Minibinder design against an actinomycete YlxR domain-containing protein

An arginine on a helix, flanked by other basic residues and close to a proline-containing loop, marks this site on the YlxR domain-containing protein from Actinomycetes. The starting design was an 84-residue helical minibinder. All structures and outcomes here were computed, not measured, and experiments might show different effects on binding.

Target sequence: MTKSADARPGKARERTCIGCRKRSSPADLLRMTVSGGPGSLTVLPDPDRRAPGRGAHLHPATECFDLAVRRKAFPRAFKVPGPLDVTGLREYVAQRDM

Starting binder sequence: SEKHRRAVKRLVRNGAKPRAMIRLLKALRKKLKDNPKAVDDIDFWLKVLKKKATPEAIEAVIALLEDLAEYDLDSIEYDKYINQ

Predicted complex (target, then binder):
Amino acid sequence: MTKSADARPGKARERTCIGCRKRSSPADLLRMTVSGGPGSLTVLPDPDRRAPGRGAHLHPATECFDLAVRRKAFPRAFKVPGPLDVTGLREYVAQRDM
Amino acid sequence: SEKHRRAVKRLVRNGAKPRAMIRLLKALRKKLKDNPKAVDDIDFWLKVLKKKATPEAIEAVIALLEDLAEYDLDSIEYDKYINQ
């Protein structure tokens, strides 16, 4: 898989990490989605990028997860004005962080 | 924009009042009108604040305001919007 790094605006196929705000190849980022019902929304990892719905992307590193929490990036990225459960995502990211 | 960052810190110190945040977001929306992502984010959170300014919404808007410091916002007259 070769990503062309040409000068096209917005660099095709790149995504922004919601923690550190740097752009990266989708192959380097964890896609995440929101699941659940009212009052019980959870951010889930979507490593296969197959889950339906609004997605957001994060480097699978504890530093980027912590930045996203501090910056309130999860509710902003998913446009959820209420509580979001990120505890499972935190554990998922921690297991992958080297 | 350091001017913008200082203004946001001042807004927070003043209690992050929803009316001040709404006024500031409206001004920033006009300045950033050619940035669709910024406009979309601002419009969403304006709608949320106008309906119900919960603590979670206030914190999310403060974080949005902090991230907007990436843009050239030196022309904004912040005192107009954050002095109550």

That arginine was the target's R76. From binder helix 3, D40 formed a salt bridge with target K79, F44 lay against the same lysine, W45 covered target R76 and P81, and V48 also met P81. From binder helix 4, A63 sat against target R71 and K72, while D67 paired with R71 and R76. Each mutant was made from the running best and compared with it. Mutations always refer to the binder.

Mutant 1. V48L/A60R/D67P scored far below the starting design and was dropped. It had no reliable pose, so only the old contacts offered clues. Proline removed binder D67's charge pairing with target R71 and R76 and probably disturbed helix 4. Arginine at 60 brought positive charge near target K72 and R76, and leucine enlarged the side chain facing P81.

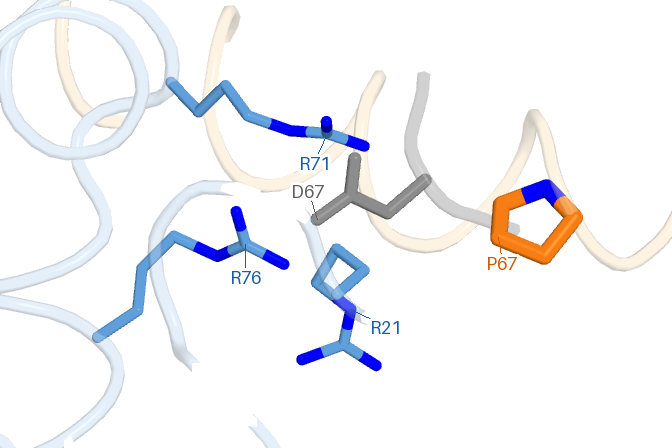
D67P laid onto the earlier pose beside target R21, R71 and R76, with the old side chain gray, the new one orange and target residues blue. The close-ups each come from a single predicted structure, whose polar contacts are dashed; the text follows the consensus of the predictions, so the two can differ.

Mutant 2. D40Q/A63Y also ranked far worse, and the model could not place it with confidence. Glutamine lacked the charge that binder D40 had offered target K79. Tyrosine put a large ring where a methyl group had met target R71 and K72, possibly crowding them.

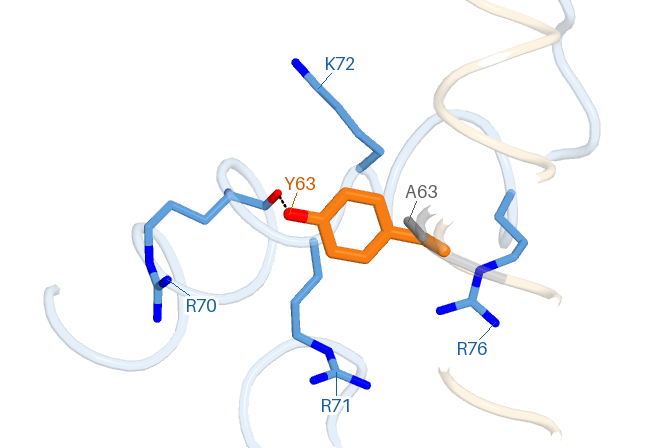
A63Y with target R70, R71, K72 and R76.

Mutant 3. D40P/V48I/E56A was predicted to bind far worse, with no dependable binding mode. Binder E56 had only grazed target P81, so alanine had little contact to lose. Proline in helix 3, replacing the acid paired with target K79, seemed a likelier cause, although the bulkier isoleucine facing P81 could have contributed.

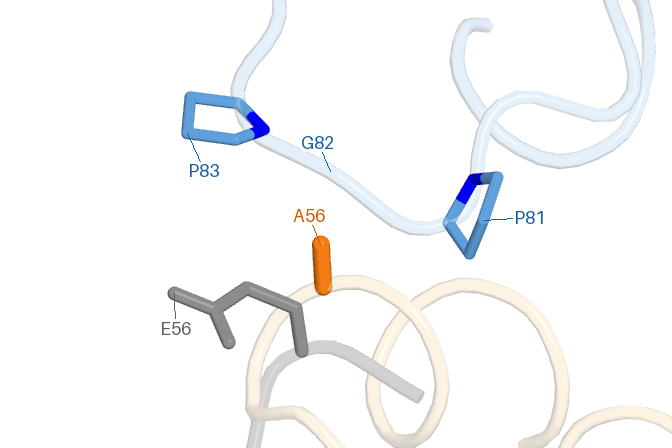
E56A with target P81, G82 and P83.

Mutant 4. With D40R/D67E, the modelled interaction got weaker. The pose was uncertain, but arginine at binder position 40 would be expected to repel target K79. Glutamate at 67 kept the charge that had served target R71 and R76 while lengthening the side chain, and its effect could not be separated from the charge reversal.

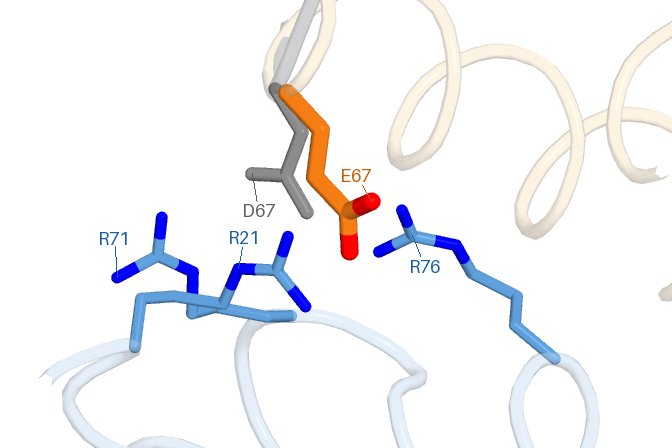
D67E overlaid on the earlier pose, with target R21, R71 and R76.

Mutant 5. V48P/E59R ranked far worse and gave no trustworthy complex. Binder V48 had rested against target P81, and proline there, lacking a backbone NH, may have bent helix 3. E59R turned an acid on the fringe of target K72 into a like charge.

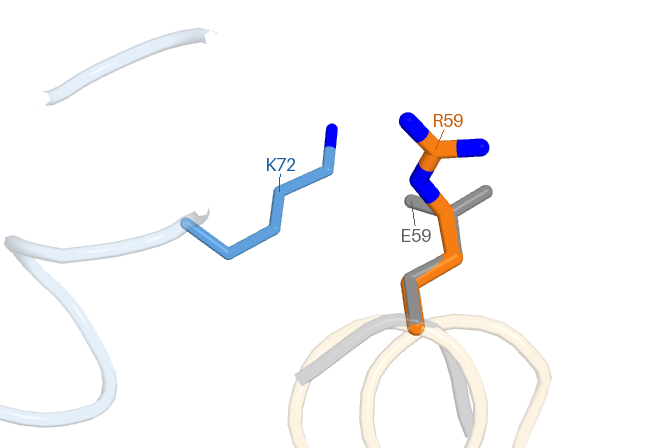
E59R superimposed on the earlier pose, next to target K72.

Mutant 6. F44M/E56D scored far below the starting design, which remained the running best. Its placement was unresolved. Flexible methionine may have supported the aliphatic stem of target K79 less well than the flat ring of binder F44. Aspartate shortened a side chain that had only just reached target P81.

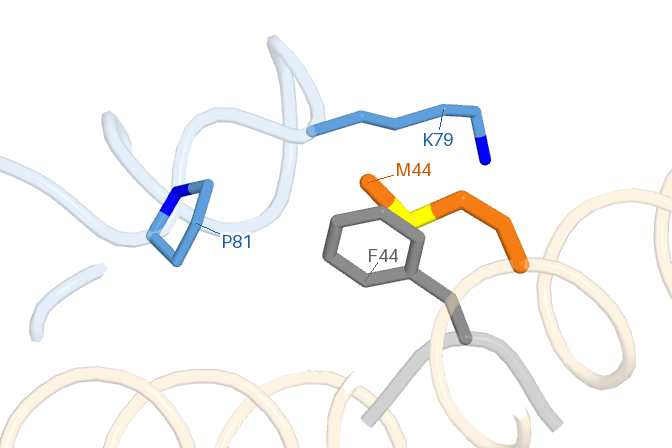
F44M with target K79 and P81.

Mutant 7. A57S/A60V/E70K scored far above the starting design and became the running best. Where binder A60 had only brushed target K72 and R76, valine nestled against both and against P75. Binder W45 also gained contact with P75, and L64 with R76. Filling this space with a small hydrophobic branch was a plausible source of the gain, though no mutant isolated it. Serine at 57 stayed as marginal to target P81 as alanine had been. Lysine at 70 sat near the like-charged target R21, a contact that did not explain the improvement.

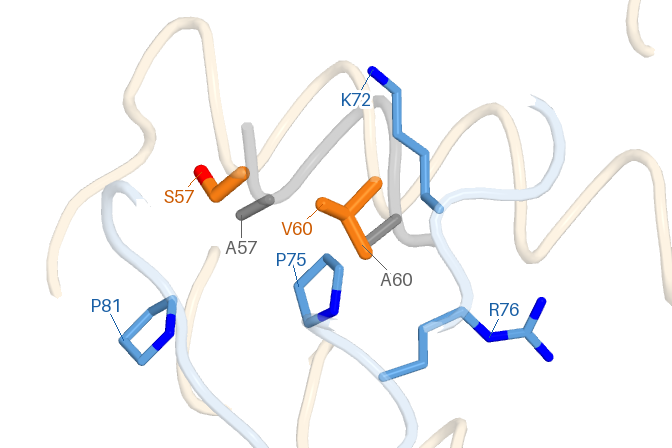
A60V and A57S with target K72, P75, R76 and P81.

Mutant 8. D41G/S57T/A63V ranked far worse than mutant 7, and no convincing pose emerged. Glycine removed a salt bridge between binder D41 and target R76 and may have loosened helix 3. Valine added branching at position 63, close against target R71 and K72, while threonine altered a residue with little contact to P81.

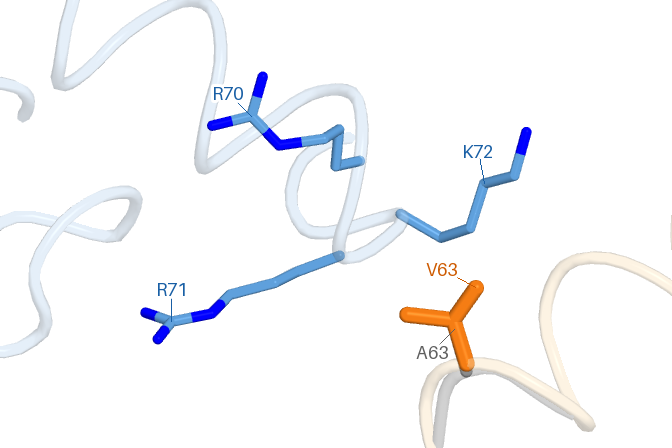
A63V laid onto the earlier pose, with target R70, R71 and K72.

Mutant 9. For W45I/A63Q, the modelled interaction got much weaker, leaving the arrangement of the chains in doubt. The broad indole of binder W45 had spanned target P75, R76 and P81, a surface isoleucine was unlikely to cover. Glutamine also needed more room than alanine beside target R71 and K72.

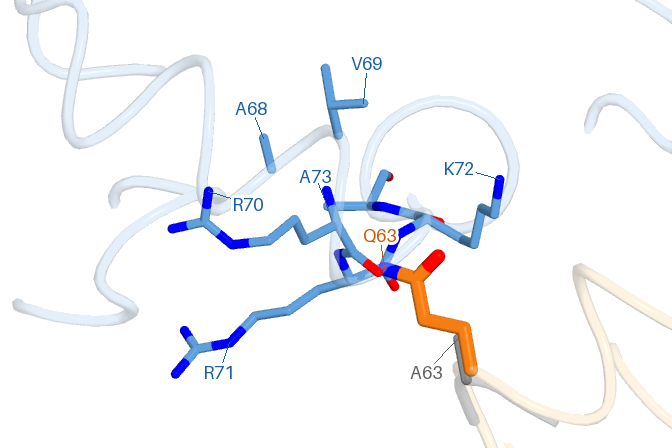
A63Q overlaid on the earlier pose, with target A68, V69, R70, R71, K72 and A73.

Mutant 10. F44I/A63E/L64F was predicted to bind far worse and could not be positioned reliably. The binder lost its aromatic ring beside target K79 and gained a bulky one where L64 had met target R76. Glutamate at 63 matched the charge of target R71 and K72 well but was much larger than alanine. Any of these could have upset the fit.

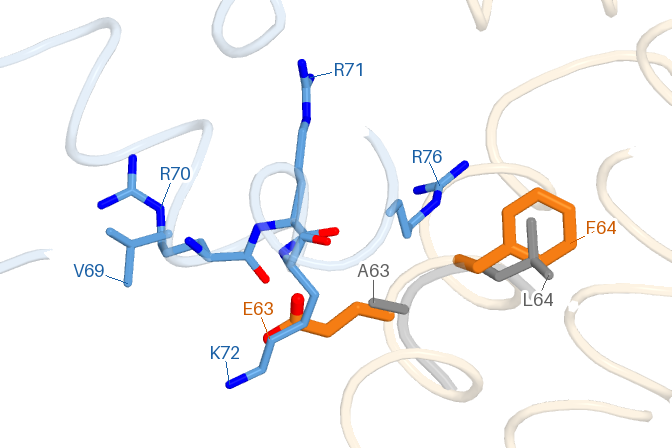
A63E and L64F superimposed on the earlier pose, with target V69, R70, R71, K72 and R76.

Mutant 11. V60T/A63E scored far below mutant 7. Threonine kept valine's contacts with target K72 and R76 but lost P75. Binder E63 stayed against R71 and K72 and added a salt bridge to target R21, while binder F44 picked up P81 and E59 lay against K72. These extra contacts did not account for the drop. A hydroxyl may have suited the nonpolar spot by P75 poorly, or glutamate may have been costly to accommodate.

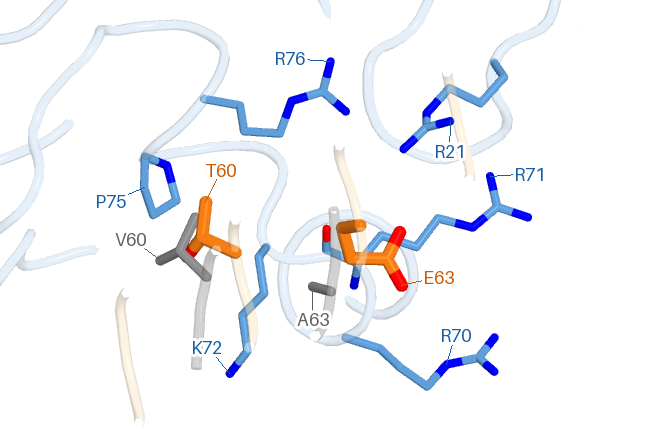
A63E and V60T with target R21, R70, R71, K72, P75 and R76.

Mutant 12. D40P/V60I/D67A ranked far worse, without a credible pose. It removed the acids at binder positions 40 and 67, which in the running best paired with target K79 and with R21 and R76, respectively. With a proline also entering helix 3, the result said little about whether isoleucine could fit among target K72, P75 and R76.

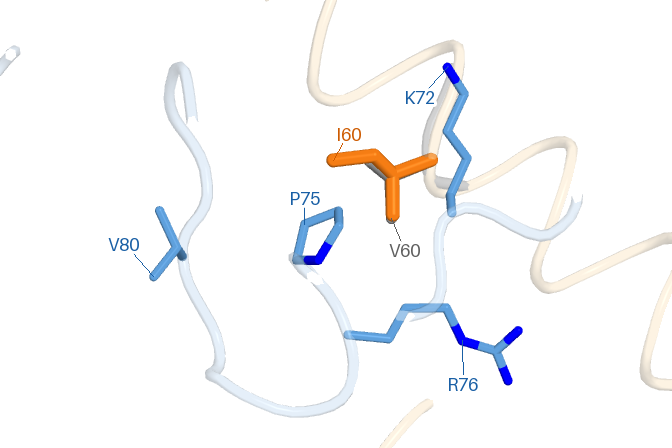
V60I laid onto the earlier pose, with target K72, P75, R76 and V80.

Mutant 13. The modelled interaction got far weaker with S57M/E59Y/V60L, whose docking was uncertain. Tyrosine gave up the salt bridge that binder E59 now made with target K72. Leucine changed the shape presented to K72, P75 and R76, and methionine added length near P81, so helix 4 may have become too bulky to sit closely.

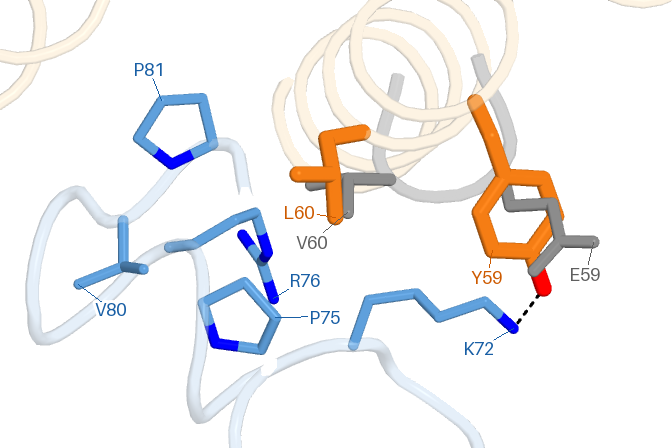
V60L and E59Y with target K72, P75, R76, V80 and P81.

Mutant 14. D41V/D67E/K70S scored far below the running best and yielded no firm pose. Both binder aspartates that paired with target R76 were changed, one losing its charge and the other growing longer. Serine removed the like charge near target R21, but any relief was evidently too small to compensate.

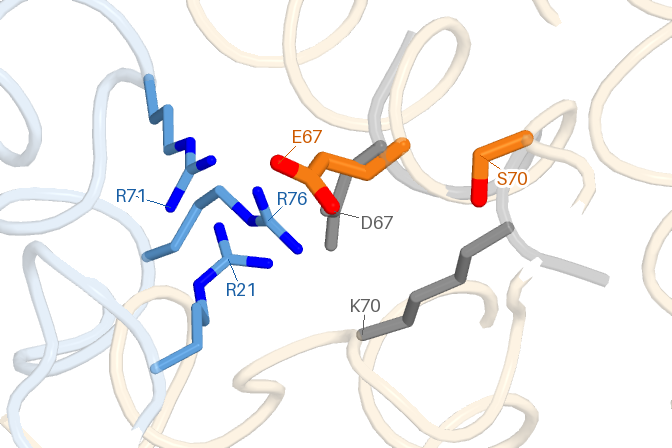
D67E and K70S overlaid on the earlier pose, with target R21, R71 and R76.

Mutant 15. F44M/D67N ranked far worse, again with no dependable placement, so mutant 7 stayed the running best. Asparagine kept roughly the shape of binder D67 but could not form its salt bridges with target R21 and R76. Methionine once more removed the ring beside target K79, and either loss could have mattered.

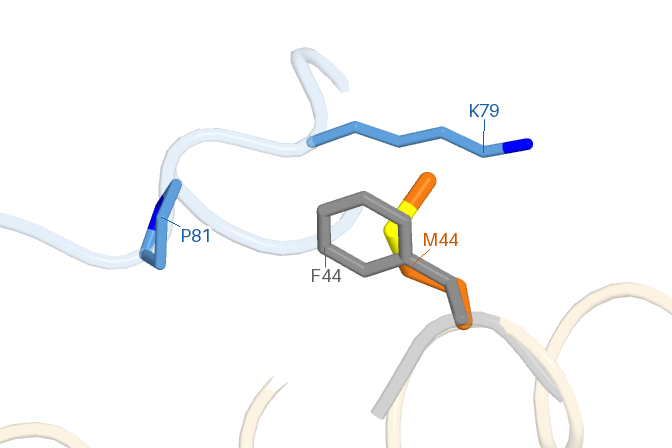
F44M superimposed on the earlier pose, with target K79 and P81.

Mutant 16. F44Y/E56Y was predicted to bind better than mutant 7 and replaced it as the running best. Binder Y44 kept a ring against target K79 and added a hydrogen bond to that residue's backbone. Binder E56 had made no lasting contact, whereas Y56 lay across target P75, P81, G82 and P83. Proline rings and glycine backbone offer good surfaces for an aromatic side chain, so both tyrosines plausibly helped, though their shares were unknown.

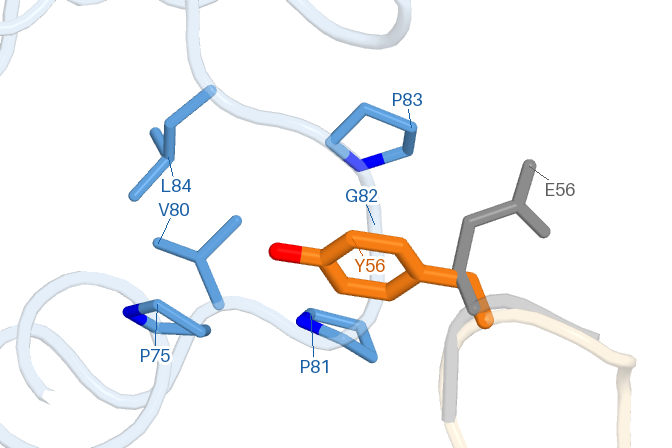
E56Y with target P75, V80, P81, G82, P83 and L84.

Mutant 17. K31E/D67E scored below mutant 16 and was not kept. Binder position 31, on helix 2, had no persistent target contact with either side chain. In mutant 16, D67 paired with target R71 and R76; glutamate kept R76 but exchanged R71 for a salt bridge and close contact with R21. The longer acid may have fitted less well, but D67 had also paired with R21 in mutant 7, and an indirect effect of K31E could not be excluded.

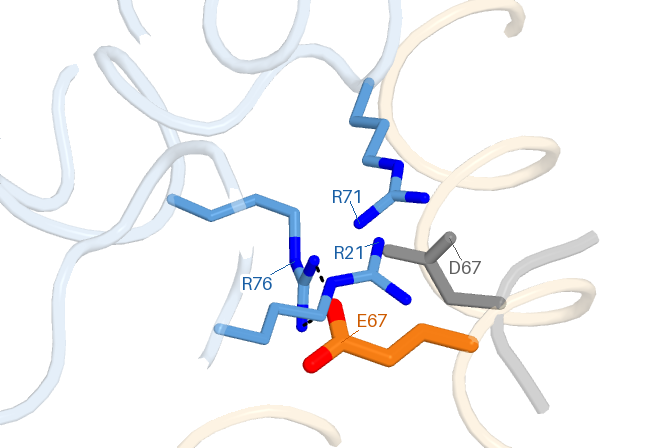
D67E with target R21, R71 and R76.

The best design overall was mutant 16, carrying F44Y/E56Y/A57S/A60V/E70K. It ranked far better than the starting design, and its interface was predicted with confidence.

Final binder sequence: SEKHRRAVKRLVRNGAKPRAMIRLLKALRKKLKDNPKAVDDIDYWLKVLKKKATPYSIEVVIALLEDLAKYDLDSIEYDKYINQ

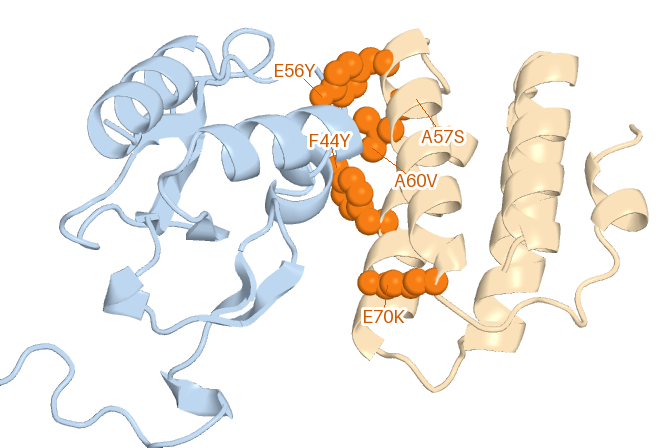
The final complex, with the target pale blue, the binder pale orange and side chains that differ from the start shown as orange spheres.

The predictions favored a binder with a snug nonpolar center bordered by acids. At the center, binder W45 and V60 met target P75 and R76, L64 supported R76, and W45 and V48 covered P81. Tyrosine suited position 56, over the proline-rich surface, and position 44, where it combined a ring against target K79 with a backbone hydrogen bond. Around these, binder D40 paired with target K79, D41 with R76, E59 with K72, and D67 with R71 and R76. Alanine was the preferred residue at 63, beside R71 and K72. S57 and K70 came along with V60 and had no demonstrated benefit of their own.

Because every mutant combined mutations, the cautions are inferences. The predictions favored keeping prolines out of the interface helices, preserving the aromatic rings at 44 and 45, and neither neutralizing nor reversing the salt-bridging acids. They also favored valine over larger or polar residues at 48 and 60 where these were tried, no added bulk at 63, and aspartate over glutamate at 67.